# A helical minibinder against a KilA-N domain

The surface covered by the binder was mostly helical, with aromatic and aliphatic side chains at its centre and charged groups around its rim. It belonged to a KilA-N DNA-binding domain-containing protein from Bacilli, and the binder was a three-helix protein of 63 residues.

Target sequence: MKMEYNGTKVLTTKQLAKFFDADMARIYAIFYRHKEIFKEGKDYFLLTKKDIAAWSESPHLPSLKYVSLLYLWTEHGAFKFAQSFKGLRAWQGYSNCICHFCGTPEEKKLLNNLYEKLARKAAEQC

Starting binder: MTPEEIFEDAFRRISAARTEEEAIEVGNEFLDALARAEGDIREKSLLTLALMRHYREWKARRQ

Folding the sequences together gives this model.
């Protein structure tokens, strides 16, 4: 499910963890260890109970009824988490997040056109 | 390097990779380079998907 907060596409911590093949505890550990590089309002939003109640997406997420604090992660935040993972997990995990953020038919066309252009250019420079 | 130049370098290095481990390392170096490059997050995201597509095609060709 693709969600927005204040016009920005967002992920829950559960979704972010799933995309990186990690658990929520590891996501929070990374965040708190590196909190100084994460900016509220850019990399994440922290919603209070009032914020959740006012949020237009909350009726679609019944598990939020008893939640007092909720982290919502942006595309910028997801990119920063990729810097904390290694190997294919980092690359695959971030790619999974992008597919969540960029899944419209129009965006898929842009991806294909970009790939065709840059792959051809890269091959010609060999 | 611009994000496009970072992608082009990574594309060529994956094409020349001899092992899957080598190709994955290129992908990690690509992400590190993008983190330091100036550029729009959406461009970086699309370039990441584009490089993943190349990796998957390279891996499939080796079978």
């Amino acid at each position: 499910m693709k969600m927005e907060y204040n016009g920005t596409k967002v992920l829950t911590t559960k979704q972010l963890a799933k995309f990186f093949d990690a658990d929520m505890a590891r996501i929070y550990a990374i965040f708190y260890r590196h909190k100084e590089i994460f900016k509220e309002g850019k990399d994440y939003f922290l919603l209070t109970k009032k914020d959740i109640a006012a949020w237009s997406e909350s009726p679609h997420l019944p598990s939020l009824k008893y939640v007092s604090l909720l982290y919502l992660w942006t595309e910028h935040g997801a990119f920063k988490f990729a810097q904390s993972f290694k190997g294919l997990r980092a690359w695959q995990g971030y790619s999974n997040c992008i597919c969540h953020f960029c899944g419209t038919p129009e965006e898929k066309k842009l991806l294909n056109n970009l790939y065709e252009k840059l792959a051809r250019k890269a091959a010609e420079q060999c | 390097m611009t994000p496009e130049e970072i992608f082009e370098d990574a594309f060529r290095r994956i094409s020349a990779a001899r092992t899957e481990e080598e190709a994955i390392e290129v992908g990690n170096e690509f992400l590190d380079a993008l983190a330091r490059a100036e550029g729009d997050i959406r461009e970086k995201s699309l370039l990441t998907l584009a490089l993943m597509r190349h990796y998957r095609e390279w891996k499939a060709r080796r079978q």

Every structure and binding outcome described here was computed, not measured. Each candidate was made from, and compared with, the best design so far, called the template. All changes were to the binder.

## 1. Candidate p.Ile41Glu, p.Thr48Phe

In this variant, predicted recognition of the target was far poorer than in the template. In helix 3, Ile41 had rested against target Glu75, His76 and Phe79, and Thr48 against target Tyr94 and Ile98. No reliable arrangement emerged for the new complex, so charge repulsion at 41 and crowding at 48 remained conjectures.

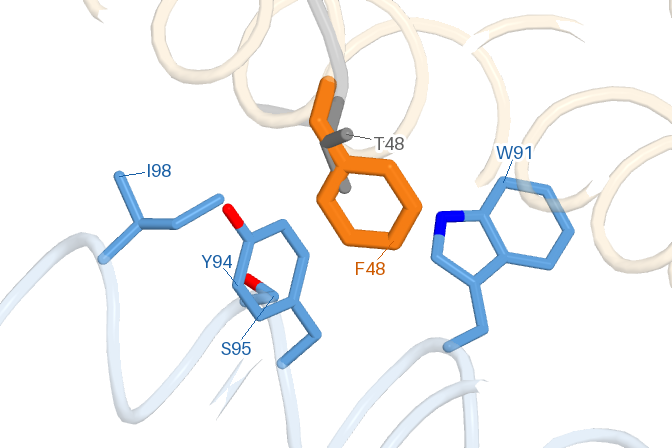
The p.Thr48Phe change near target Trp91, Tyr94 and Ile98, with the old side chain gray, the new one orange and target residues blue. Each close-up shows one of several predicted models, with close polar atoms joined by dashes; the text follows the consensus of the predictions, so the two can differ.

## 2. Candidate p.Asn28Ser, p.Met52Leu

With these changes, the binder was predicted to bind worse. In helix 2, Ser28 kept the hydrogen bond to the backbone of target Gly87 but no longer packed against it. In helix 3, Leu52 held target Trp91 but lost Gln92, which the longer methionine had reached.

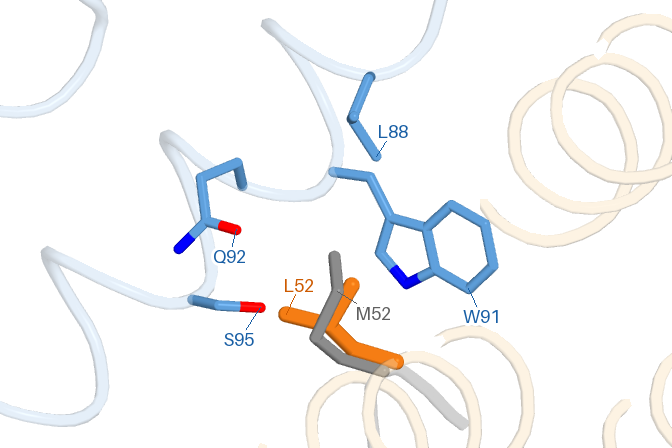
The p.Met52Leu change beside target Trp91 and Gln92.

## 3. Candidate p.Asn28Gln, p.Ala35Tyr

These changes were expected to strengthen the complex. Gln28, like serine, retained only the Gly87 hydrogen bond. In helix 2, Tyr35 added target Lys80 to alanine's partners, Phe79 and Gln83. A ring covering more surface was a plausible cause, though its effect was not isolated. This candidate became the template.

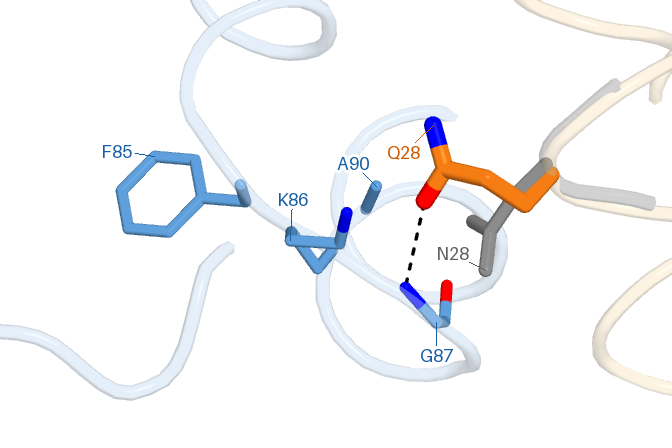
The p.Asn28Gln change beside target Lys86 and Gly87.

## 4. Candidate p.Glu8Leu, p.Tyr35Asp

The prediction flagged a possible affinity loss for this pair. In helix 1, Leu8 gave up glutamate's salt bridge to target Lys121 but added packing against Leu118, while binder Glu4 took over the bridge. Asp35 lost target Lys80 and put a charge beside Phe79, probably a poor substitute for a ring.

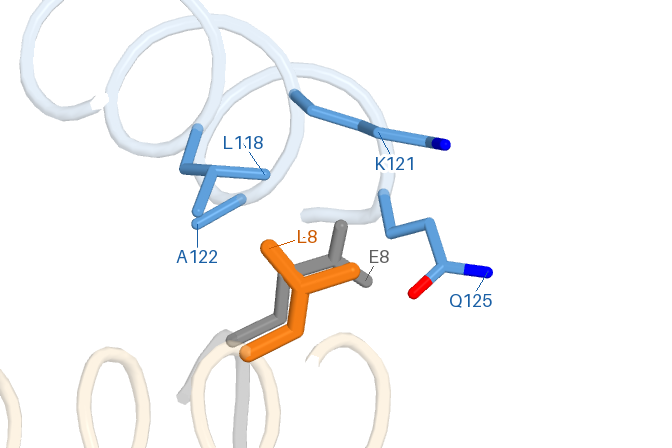
The p.Glu8Leu change among target Leu118, Lys121 and Ala122.

## 5. Candidate p.Tyr35Ser, p.Ser45Thr

These changes seemed to hurt predicted binding severely. In helix 3, Ser45 had hydrogen-bonded to target Glu75 and Tyr94 while lying against Ile98. Threonine's extra methyl may have crowded that site, and Ser35 lacked tyrosine's broad face, but the complex was modelled too uncertainly to tell.

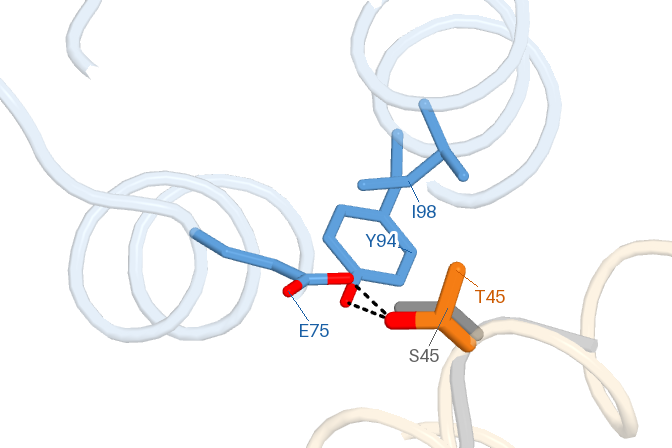
The p.Ser45Thr change near target Glu75, Tyr94 and Ile98.

## 6. Candidate p.Glu8Leu, p.Leu46Met

This variant showed better predicted binding. Leu8 again lay against target Leu118, Lys121 and Ala122, with binder Glu4 supplying the salt bridge. In helix 3, Met46 kept target Leu111 but lost Leu110. Leucine apparently suited the largely nonpolar patch at 8, which pointed to Asp35 as the liability in candidate 4. Both changes entered the template.

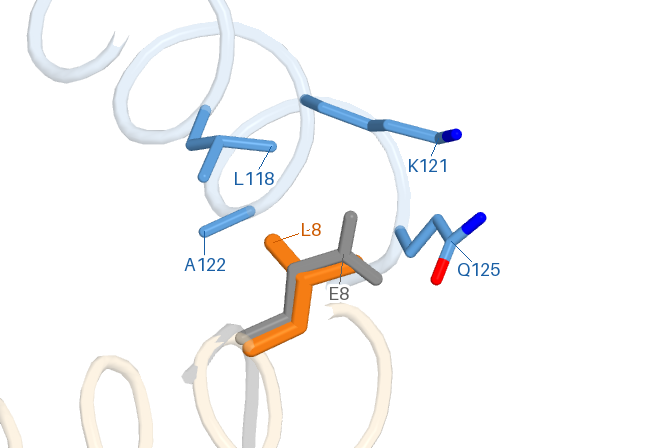
The p.Glu8Leu change beside target Leu118, Lys121 and Ala122.

## 7. Candidate p.Arg12Gln, p.Leu31Val

Here, predicted recognition was poorer than in the template. In helix 1, Gln12 preserved arginine's hydrogen bond to the backbone of target Ala122 and touched Cys126, but lost Gln125. In helix 2, Val31 kept target Trp91 and lost Ala90. Both replacements were shorter, so insufficient reach was a likely explanation.

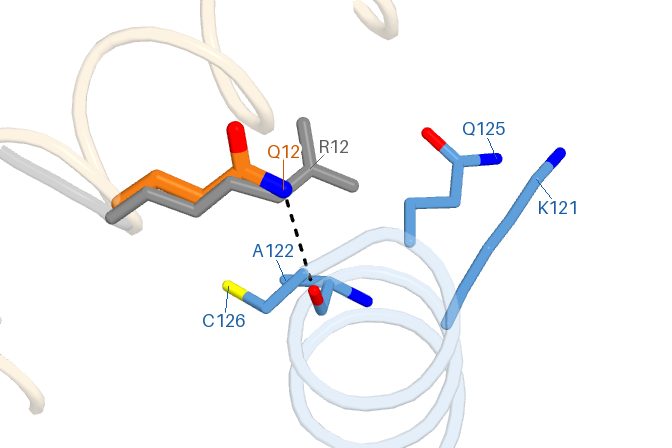
The p.Arg12Gln change near target Ala122, Gln125 and Cys126.

## 8. Candidate p.Leu49Met, p.Ala50Thr

With these helix 3 changes, the binder was expected to bind worse. Met49 added target Cys99 to leucine's partners, Ser95, Ile98 and Leu111. Thr50 still met target Tyr115, but binder Phe11 and His54 lost that ring. The added bulk may have disturbed the surrounding fit.

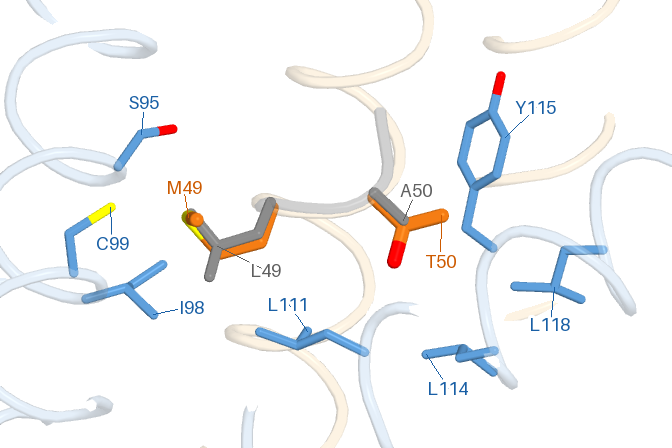
The p.Leu49Met and p.Ala50Thr changes near target Ile98, Cys99, Leu111 and Tyr115.

## 9. Candidate p.Leu8Met, p.Lys44Asn

These changes were expected to leave the complex about as strong as before. Met8 lost target Leu118, and Asn44 in helix 3 only grazed Phe79, against which lysine had packed. New contacts from binder Leu31 to target Tyr94 and binder Tyr55 to target Leu88 may have compensated. The template was retained.

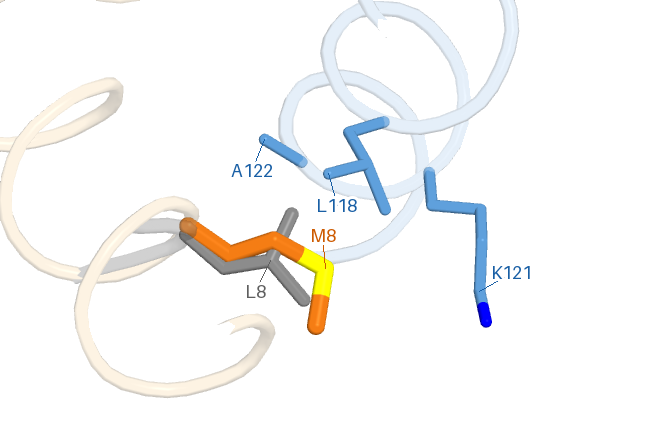
The p.Leu8Met change near target Leu118, Lys121 and Ala122.

## 10. Candidate p.Asp32Arg, p.Asp40Glu

The prediction flagged a possible affinity gain for this pair. In helix 2, Asp32 had only brushed target Gln83, whereas the longer Arg32 donated a hydrogen bond to its backbone. Loop position 40 made no lasting target contact with either side chain, so arginine was the likelier contributor. Both changes were carried forward.

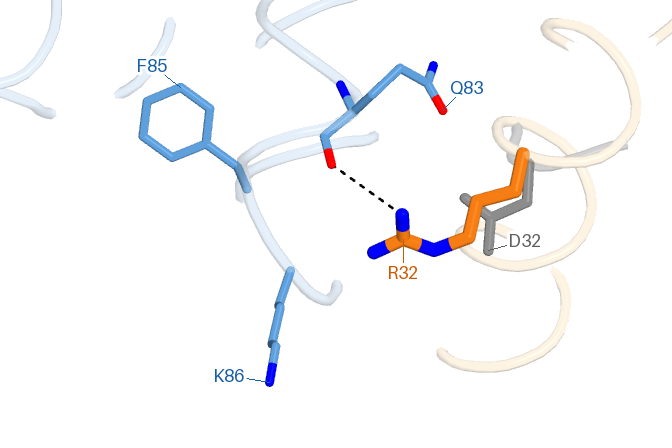
The p.Asp32Arg change near target Gln83, Phe85 and Lys86.

## 11. Candidate p.Phe11Val, p.Arg53Thr

These changes seemed to hurt predicted binding. In helix 1, Phe11 had spanned target Tyr115, Ala119 and Ala122, but valine reached only Ala119. In helix 3, Thr53 lost arginine's hydrogen bond to target Asn112, packing on Tyr115 and salt bridge to Glu116. Either shortening could have accounted for the decline.

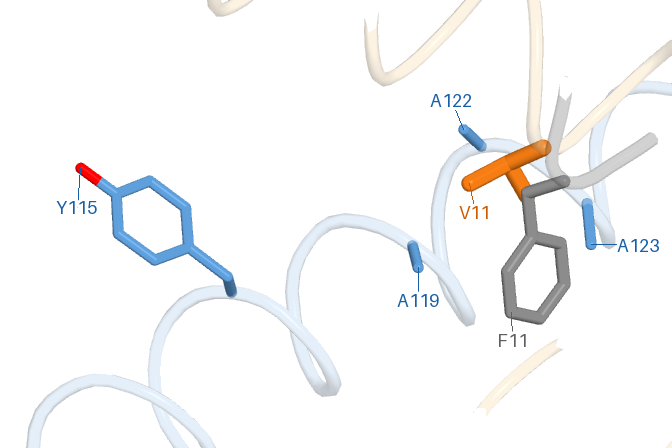
The p.Phe11Val change near target Tyr115, Ala119 and Ala122.

## 12. Candidate p.Arg12Glu, p.Tyr55Asn

This variant showed much poorer predicted binding. Glu12, unable to donate hydrogen bonds from its side chain, lost those to target Ala122 and Gln125 and touched only Cys126. In helix 3, Asn55 scarcely met target Trp91, against which tyrosine had packed. Polar and aromatic contacts were thus lost together.

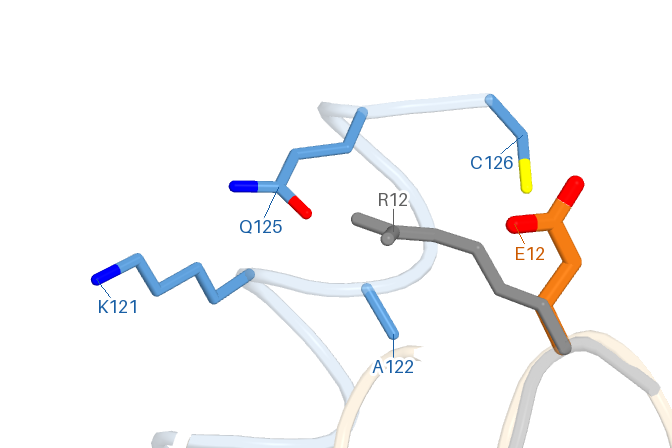
The p.Arg12Glu change near target Ala122, Gln125 and Cys126.

## 13. Candidate p.Ile24Val, p.Gly27Leu

In this helix 2 variant, predicted recognition fell far below the template's. Val24 kept isoleucine's contacts with target Gly87 and Leu88. Leu27 pressed on target Trp91, which glycine had hardly touched. Binder Phe30 and Thr48 gained that ring while Ile14 and Tyr55 lost it, suggesting that leucine filled needed space and forced an unfavorable repacking.

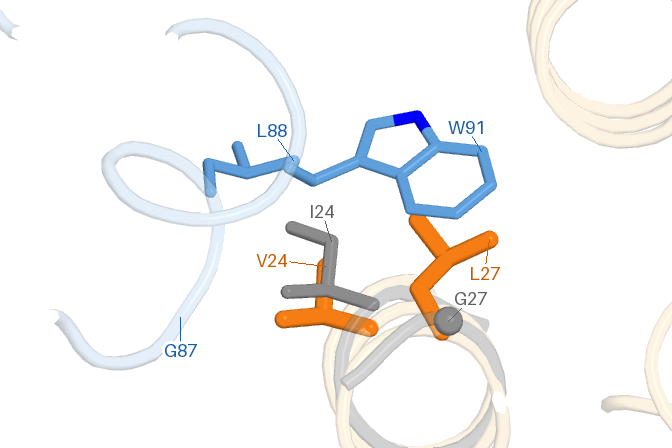
The p.Ile24Val and p.Gly27Leu changes beside target Gly87, Leu88 and Trp91.

## 14. Candidate p.Thr48Ala, p.Ala50Glu

With these changes, the binder was predicted to bind far worse. Ala48 kept target Tyr94 but lost Ile98. Glu50 added target Leu111 to alanine's contact with Tyr115, but placing a carboxylate between such hydrophobic neighbors probably cost more than the contact returned.

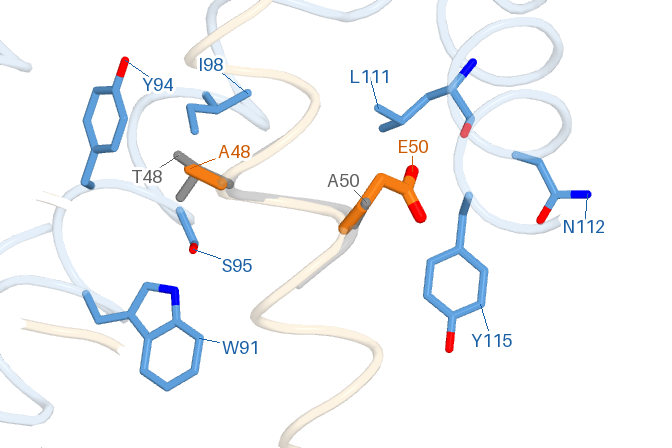
The p.Thr48Ala and p.Ala50Glu changes near target Tyr94, Ile98, Leu111 and Tyr115.

## 15. Candidate p.Met52Asn, p.Arg56Gln

These changes were expected to weaken the complex. Asn52 formed a hydrogen bond to target Gln92 but surrendered methionine's packing on that residue and Trp91. One helical turn away, Gln56 lost arginine's hydrogen bond to Gln92. In effect, one bond replaced another while nonpolar contact was lost.

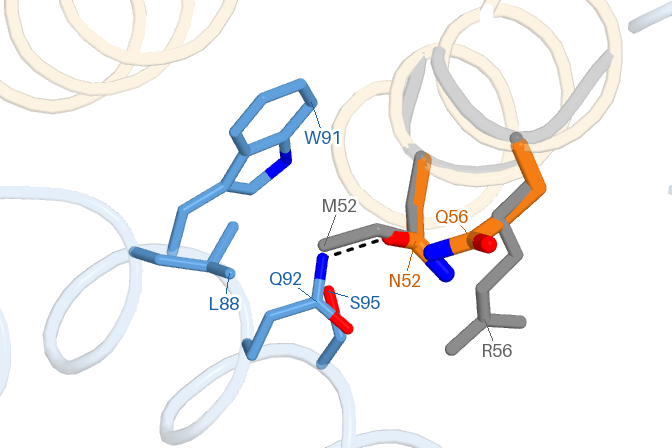
The p.Met52Asn and p.Arg56Gln changes beside target Trp91 and Gln92.

## 16. Candidate p.Arg12Glu, p.Tyr35Val

The prediction flagged a possible large affinity loss for this pair. Glu12 had no persistent target contact, and Val35 kept target Phe79 and Gln83 but lost Lys80. Both positions had featured in earlier declines, and their separate effects could not be resolved.

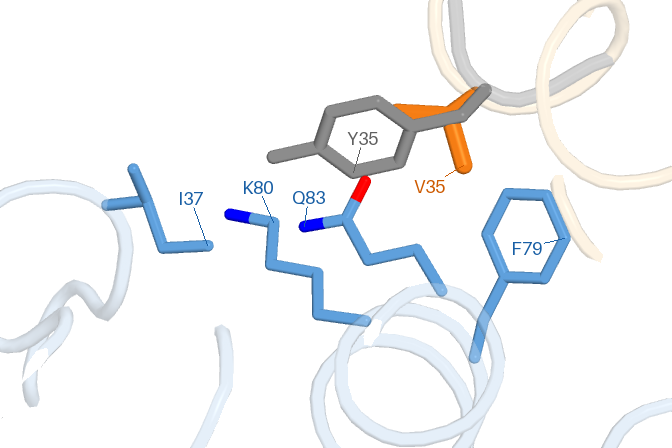
The p.Tyr35Val change near target Phe79, Lys80 and Gln83.

## What the predictions favored

Candidate 10 was the best overall, with a confidently modelled interface and far better predicted binding than the starting binder. It carried p.Glu8Leu, p.Asn28Gln, p.Asp32Arg, p.Ala35Tyr, p.Asp40Glu and p.Leu46Met.

Final binder: MTPEEIFLDAFRRISAARTEEEAIEVGQEFLRALYRAEGEIREKSMLTLALMRHYREWKARRQ

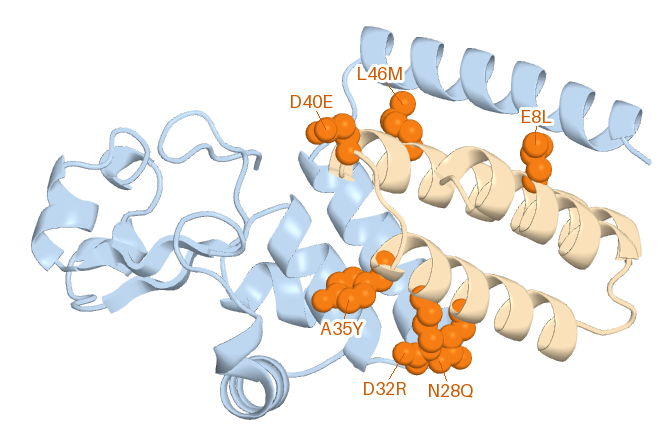
The final complex, with the target pale blue, the binder pale orange and side chains that differ from the start as orange spheres.

Because changes came in pairs, preferences at single positions were inferences. At the centre, the predictions favored a close nonpolar fit: binder Leu31, Met52 and Tyr55 around target Trp91, Thr48 and Leu49 against target Ile98, and Phe11 against target Tyr115. Farther out, they favored Ile41 and aromatic Tyr35 over target Phe79, and an aliphatic residue at 8 beside target Lys121 and Ala122.

Among polar contacts, they favored long donors, with binder Arg12 reaching target Ala122 and Gln125, Arg32 the Gln83 backbone, Arg53 target Asn112 and Glu116, and Arg56 target Gln92. Small binder residues fared best at Gly27, Ser45 and Ala50. The predictions argued against adding bulk at those tight sites, shortening the main packing side chains, or placing acidic residues at binder positions 12, 35, 41 and 50.